Student: What is the starting design, and how does it sit on its target?
The target is D6721_03960, a YcgL domain-containing protein from Gammaproteobacteria: MVAGAPGWPGDVRGRREAVTEPAEARLQCVVYKGRRHPDVYLYLREGAAFTCVPEGLLRALGPLEAVLHLELHPGRRLAQADVRQVLHQLRTQGYYLQLPPQKTSL
The binder is a nanobody: EVQLVESGGGLVQTGGSLRLSCTASGSLSRFVLMGWYRQVPGTQYELVAGIILLGYTVYEDSVKGRFTISRDNAKNTLYLQMNSLKPEDTGMYYCAGEGRIKGLISWGQGTQVTVSS

Predicted structure:
């Protein structure tokens, strides 16, 4: 059986209306990968046009391929990003750009 | 309304090197993409080299291995080191920066690079 079955301890409270994750806090987006730079991901709010993305950035990424459809909300955990920052940028500018982790010294 | 000022263009022989500089009147961190564009006579502008969010570098295929983009954040300056220059690299080179919001683009006035045979 999978996580989320009856009796699942972690998400039962998180999926109910107890957390202020109301419907207005949720956002649908599509994640794209640029063929010229496949380690860079572009999140685009569903319904937003690519014209909200700076033209130079689109050209630099090359042809985009949709790779994932996501519903985001404040309780969602993302592997490489703070979901609240992602939601903010998607709401204010229509897109969010995820770079690979910065090179860090040892 | 960041101003960009380029320098470093000139005439050079095939196989030579030039270093372009672009100094901004404010912090480079305001740009989502900052880089160098060139216009070869009879063609459209092309991004030669760029830095995305001051951390991810991109290059046009024809310049990979020959050109290196870099920055000095303390001086608000972007550099393009151009090595092994070829006649086809001849053109007007522009420093440009795009803000996070569409339509916020700053361009320099351009600097001419001419590579003789």
């Amino acid at each position: 059986m999978v996580a989320g079955a009856p009796g699942w301890p972690g998400d039962v409270r998180g999926r109910r209306e107890a957390v202020t994750e109301p419907a207005e806090a949720r956002l649908q987006c599509v994640v794209y990968k640029g063929r010229r730079h496949p380690d860079v991901y572009l999140y685009l709010r569903e319904g937003a046009a690519f014209t909200c993305v700076p033209e130079g950035l689109l050209r630099a990424l090359g042809p985009l391929e949709a790779v994932l459809h996501l519903e985001l909300h404040p309780g969602r955990r993302l592997a490489q990003a703070d979901v609240r920052q992602v939601l903010h940028q998607l709401r204010t500018q229509g897109y969010y750009l995820q770079l690979p982790p910065q090179k860090t010294s040892l | 309304e960041v101003q960009l000022v380029e320098s470093g263009g000139g005439l050079v022989q095939t196989g030579g090197s030039l270093r372009l500089s672009c100094t901004a009147s404010g912090s480079l961190s305001r740009f989502v993409l900052m880089g160098w564009y060139r216009q070869v006579p009879g063609t459209q502008y092309e991004l030669v080299a760029g830095i995305i969010l001051l951390g991810y570098t991109v290059y046009e295929d024809s310049v990979k291995g020959r050109f290196t983009i870099s920055r000095d954040n303390a001086k608000n300056t972007l550099y393009l080191q151009m090595n092994s220059l070829k006649p086809e690299d001849t053109g007007m080179y522009y420093c440009a920066g795009e803000g996070r919001i569409k339509g916020l683009i700053s361009w320099g006035q351009g600097t001419q690079v001419t590579v003789s045979s």

Tutor: All structures and outcomes here are computed, with no measurements behind them. Numbering runs sequentially along each chain, not by an antibody scheme. The binder's CDR1 rests against target Pro54 and Gly56. CDR2 reaches target Arg36, His37, Asp39, Val40, Leu57, Leu97, Leu99 and Pro100, while CDR3 meets the target's 54–57 stretch and Tyr95.

Student: The first trial is Y56N. Binder Tyr56 hydrogen-bonds to target His37 and Asp39, and packs against them, Val40, Leu99 and Pro100. How does the variant compare with the start?

Tutor: It falls far short in predicted affinity, with no reliable placement. Asparagine can hydrogen-bond, but probably cannot replace the ring's reach and packing.

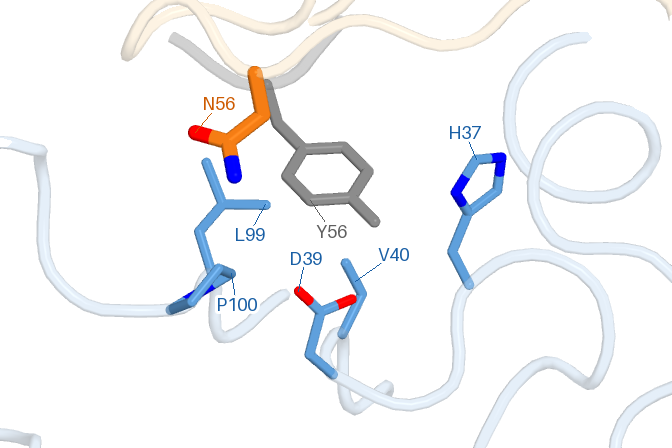
Y56N overlaid on the earlier pose near target His37, Asp39 and Leu99, with the old side chain gray, the new one orange and target residues blue. Here and below, any dashes link polar atoms that lie close in one sampled model; a bond that most other predictions lack is treated as absent in the text.

Student: Binder Tyr59 hydrogen-bonds through its backbone to target Arg36. Is the design a worse binder after Y59W?

Tutor: No, it is predicted to bind about the same. Tryptophan keeps that bond, which needs no particular side chain. The start remains the current lead.

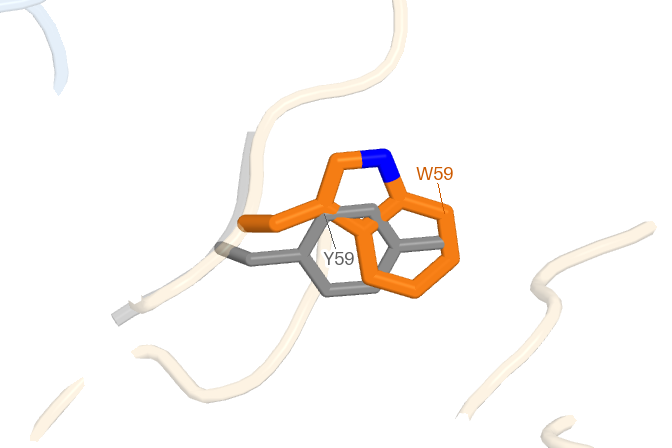
Y59W, with no target residue near enough to draw.

Student: Next come L33I, L53Y, Y56D and K102E together. Binder Leu33 touches target Gly56, Leu53 touches target Leu97 and Leu99, Tyr56 has its original contacts, and Lys102 grazes target Thr51, Cys52 and Glu55. Is this variant worse at binding?

Tutor: Yes, far worse in the prediction, with no trustworthy pose. Losing Tyr56 is a plausible cause, but the edits cannot be separated.

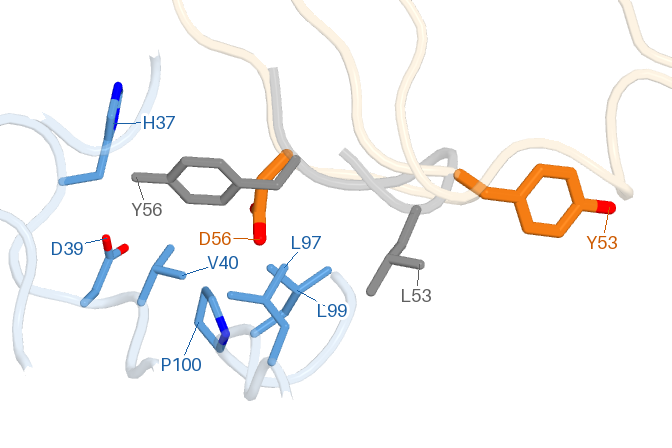
Y56D and L53Y overlaid on the earlier pose near target Asp39, Leu97 and Leu99.

Student: Binder Thr57 only brushes target His37. How would you classify T57N?

Tutor: As affinity-enhancing in the prediction, so it joins the current lead. Asn57 makes no lasting target contact, which leaves the gain unexplained.

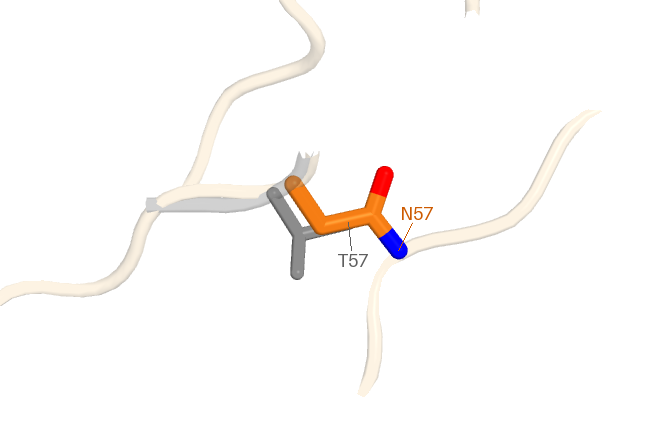
T57N, with no target residue within drawing range.

Student: Y56R replaces the binder ring lying against target His37 and Asp39. Is it harmful or helpful?

Tutor: Very harmful, by the prediction, and no dependable pose emerges. Arginine might pair with the aspartate, but its flexible, charged chain presumably fits the neighbouring nonpolar surface poorly.

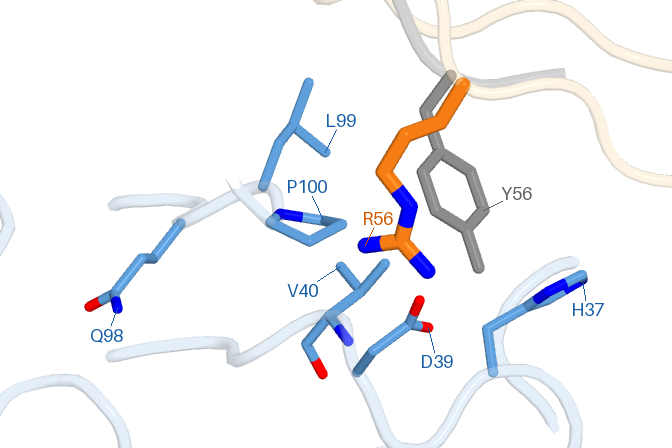
Y56R overlaid on the earlier pose near target His37, Asp39 and Val40.

Student: Binder Leu33 rests on target Gly56. How does L33K compare with the current lead?

Tutor: Its predicted binding falls far short, with no convincing placement. Glycine lets a neighbour pack close to the helix, where burying a charge is probably costly.

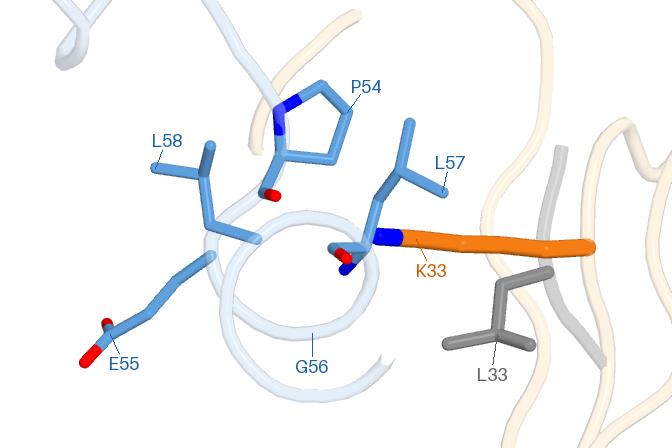
L33K overlaid on the earlier pose near target Pro54, Gly56 and Leu57.

Student: Now take L33S, I52F, L53T and R100M. Binder Leu33, Ile52 and Leu53 touch target Gly56, Leu57 and the Leu97/Leu99 pair respectively, and Arg100's backbone bonds to target Tyr95. Does binding worsen?

Tutor: Yes, it is predicted to be much worse, and the pose is uncertain. Reshaping several nonpolar contacts may spoil the fit, though no single edit can be blamed.

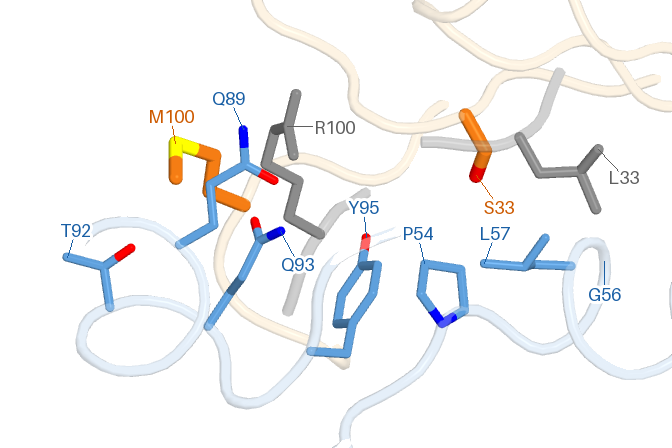
R100M and L33S with target Gly56, Leu57, Gln93 and Tyr95.

Student: In the current lead, binder Lys102 packs against target Thr51. Is K102P worse at binding?

Tutor: Yes, the prediction is worse. Proline touches target Thr51, Cys52 and Val53, but binder Glu98 loses its hydrogen bond to the backbone of target Leu57, and Arg100 its bond to target Tyr95. Proline's rigidity may distort CDR3.

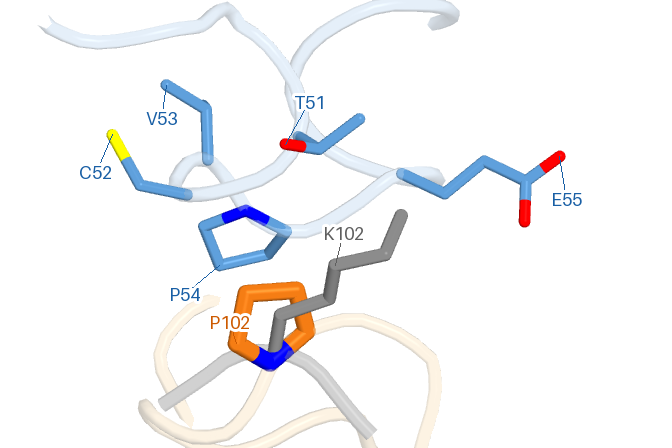
K102P beside target Thr51, Cys52 and Val53.

Student: Consider Y56L, V58I, R100F and I101P. Binder Tyr56 spans the patch from target His37 to Pro100, Val58 touches target His37, Arg100 bonds to target Tyr95, and Ile101 has no steady partner. How is this set classified?

Tutor: Affinity-reducing, as predicted. Leu56 retains only target Leu99, Ile58 still meets target His37, Phe100 packs on target Gln93 without the Tyr95 bond, and Pro101 has no steady partner either. Binder Gly55 gains a backbone bond to target Gln102, and Lys102 shifts from target Thr51 to Cys52. The reduced contact at position 56 may contribute.

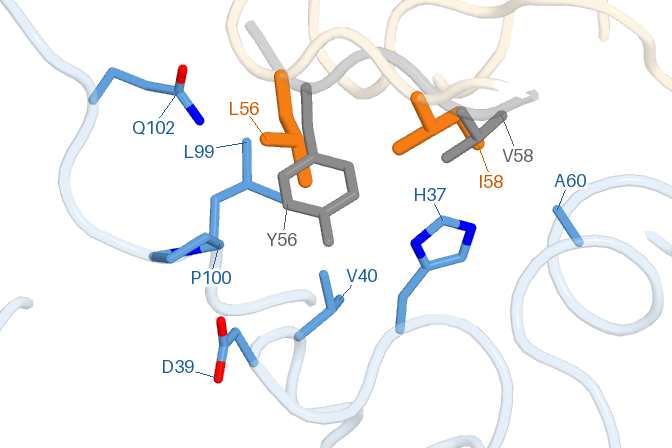
Y56L and V58I near target His37, Asp39 and Leu99.

Student: Is Y56L alone, replacing the ring against target His37 and Asp39, harmful or helpful?

Tutor: Harmful in the prediction, though less so than asparagine or arginine. Leucine touches only target Leu99, and binder Glu98 loses its bond to target Leu57. Nonpolar bulk seems to preserve a pose without replacing tyrosine's breadth and hydrogen bonding.

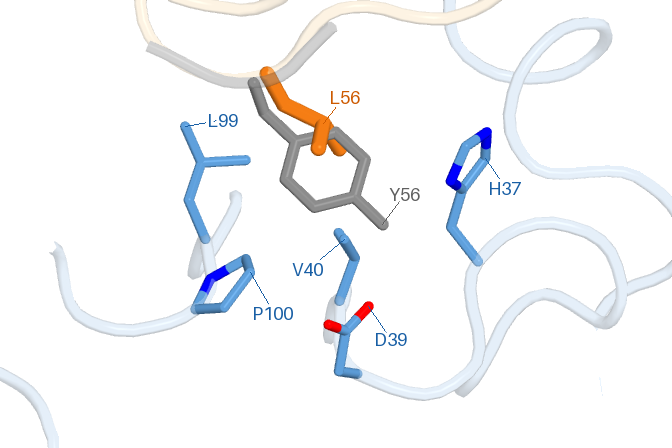
Y56L with target His37, Asp39, Val40, Leu99 and Pro100.

Student: Binder Ile52 packs against target Leu57. How does I52K compare?

Tutor: It falls well below the current lead in predicted affinity, lacking a reliable pose. A charge probably sits badly against that leucine.

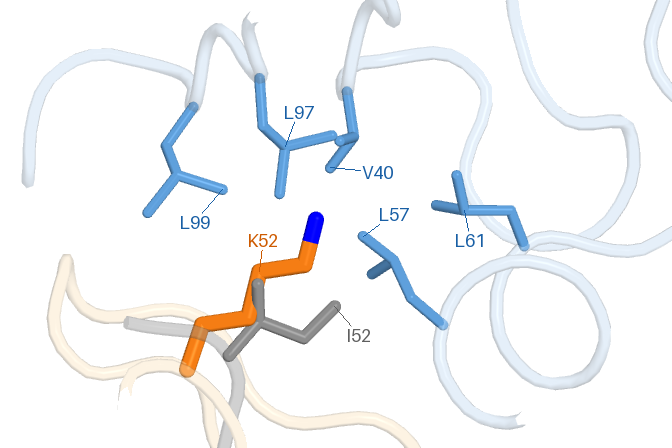
I52K overlaid on the earlier pose near target Leu57, Leu97 and Leu99.

Student: Y56G removes the binder side chain covering target His37, Asp39 and their neighbours. Is the result a worse binder?

Tutor: Yes, it is predicted to bind far worse, with no credible placement. Glycine likely leaves that patch bare and loosens the loop.

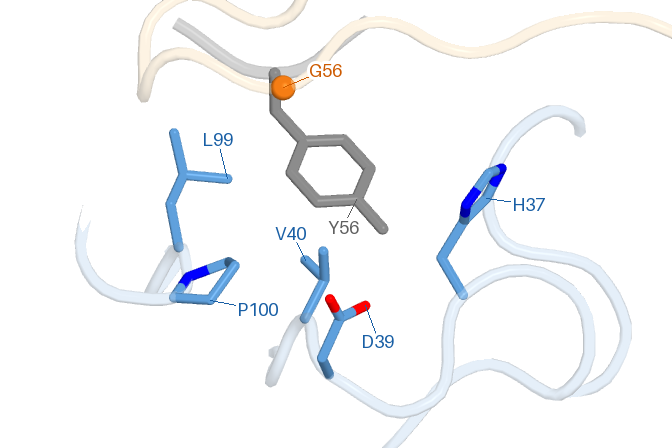
Y56G overlaid on the earlier pose near target His37, Asp39 and Pro100.

Student: What about L33A, Y56L, Y59E and E98K? Binder Leu33 touches target Gly56, Tyr56 covers the His37 patch, and Tyr59 bonds to target Arg36. Glu98 packs on target Pro54 and bonds to the backbone of Glu55, Gly56 and Leu57. Is this variant worse?

Tutor: Yes, its predicted binding is far worse, with an unresolved pose. Y56L alone costs less, so the other edits probably add harm. One suspect is E98K, since lysine cannot accept hydrogen bonds from backbone NH groups.

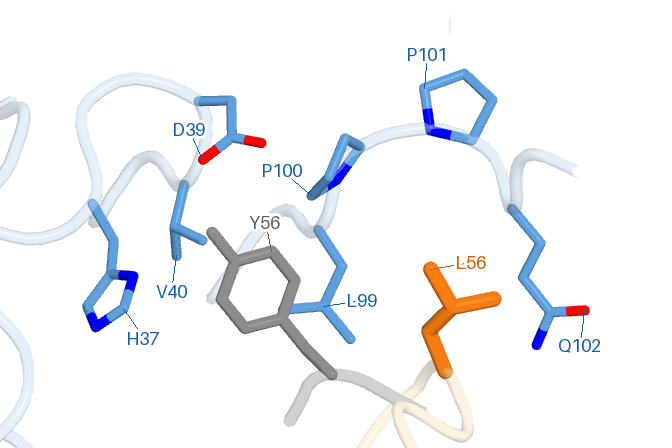
Y56L overlaid on the earlier pose near target His37, Asp39 and Leu99.

Student: Next are V58I, E98D, R100F and K102R. Binder Val58 touches target His37, Glu98 holds the target's 54–57 stretch, Arg100 bonds to target Tyr95, and Lys102 touches target Thr51. How would you classify them?

Tutor: Together they are predicted to enhance affinity, and all enter the current lead. Ile58, Phe100 and Arg102 keep their predecessors' contacts. Asp98 still packs on target Pro54 but lacks the hydrogen bonds, and Tyr56 loses its bond to target His37. Binder Val32 gains target Leu57, and Ile52 gains target Leu99. Better nonpolar packing may outweigh those losses, but no edit earns individual credit.

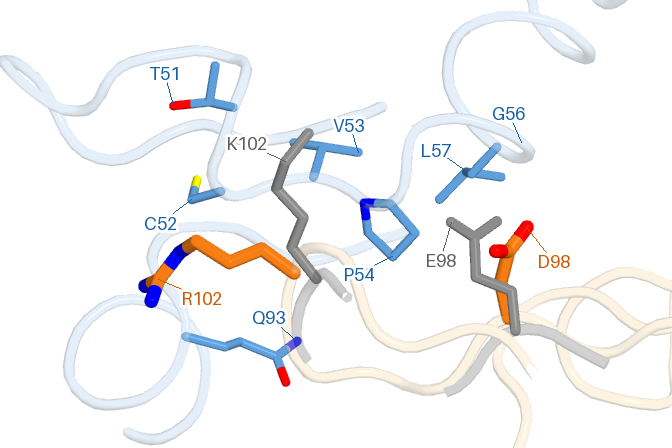
E98D and K102R near target Thr51, Pro54 and Gly56.

Student: Binder Tyr56 still packs across its patch and bonds to target Asp39. Is Y56D harmful or helpful?

Tutor: It is predicted to be very harmful, leaving no dependable pose. Aspartate gives up the ring's packing and may also repel target Asp39.

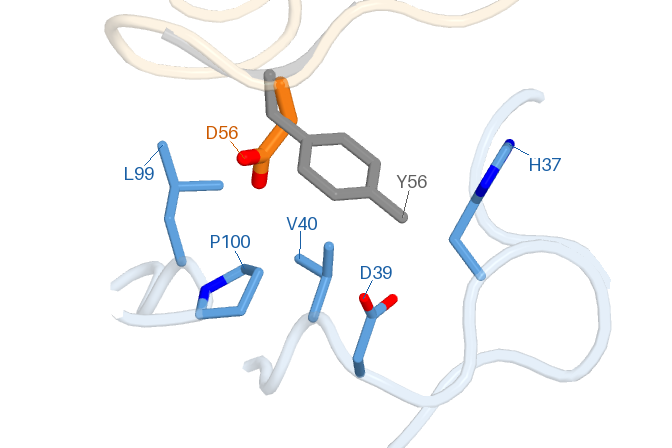
Y56D overlaid on the earlier pose near target His37, Asp39 and Val40.

Student: Binder Gly55 makes only glancing contact with target Leu99. How does G55R compare?

Tutor: It outperforms the current lead in predicted affinity and is kept. Arg55 packs on target Leu99 and hydrogen-bonds to the backbone of Pro100, while binder Arg102 gains a bond to the backbone of target Thr51. Arginine's long chain and polar tip probably exploit surface that glycine cannot reach.

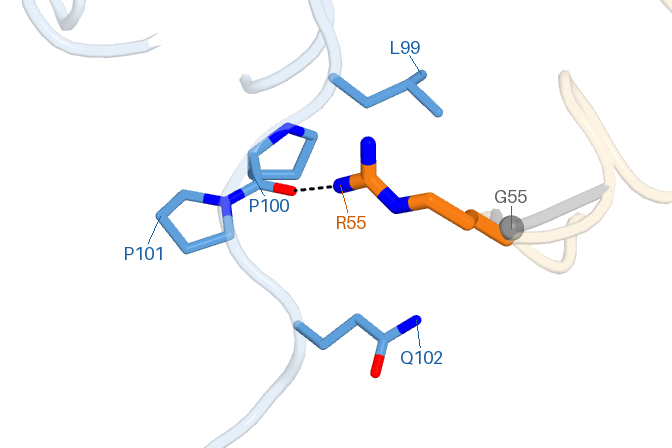
G55R beside target Leu99, Pro100, Pro101 and Gln102.

Student: Which design is best overall?

Tutor: The one carrying G55R, T57N, V58I, E98D, R100F and K102R. It is predicted to bind far better than the start, with a confidently modelled interface. Its sequence is: EVQLVESGGGLVQTGGSLRLSCTASGSLSRFVLMGWYRQVPGTQYELVAGIILLRYNIYEDSVKGRFTISRDNAKNTLYLQMNSLKPEDTGMYYCAGDGFIRGLISWGQGTQVTVSS

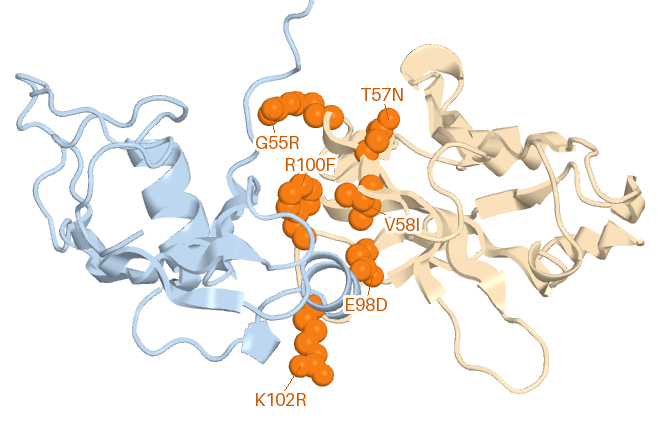
The final complex, with the target pale blue, the binder pale orange and side chains differing from the start as orange spheres.

Student: So what does this target want from a binder?

Tutor: The predictions most clearly favor tyrosine at binder position 56, packing from target His37 to Pro100 and bonding to Asp39. Every replacement tried fares worse, though other aromatics are untested. They also favor nonpolar side chains at binder positions 32, 33, 52 and 53, against target Pro54, Gly56, Leu57, Leu97 and Leu99. Arg55 is favored for reaching the target's backbone, and Asn57 for reasons that remain unclear.

Ile58, Asp98, Phe100 and Arg102 are supported only as a group. In the final model, Ile58 touches target His37, Asp98 bonds to the backbone of target Gly56, Phe100's backbone bonds to target Tyr95, and Arg102 engages target Thr51. The predictions argue against lysine at binder positions 33 or 52, proline at 102, and above all giving up Tyr56.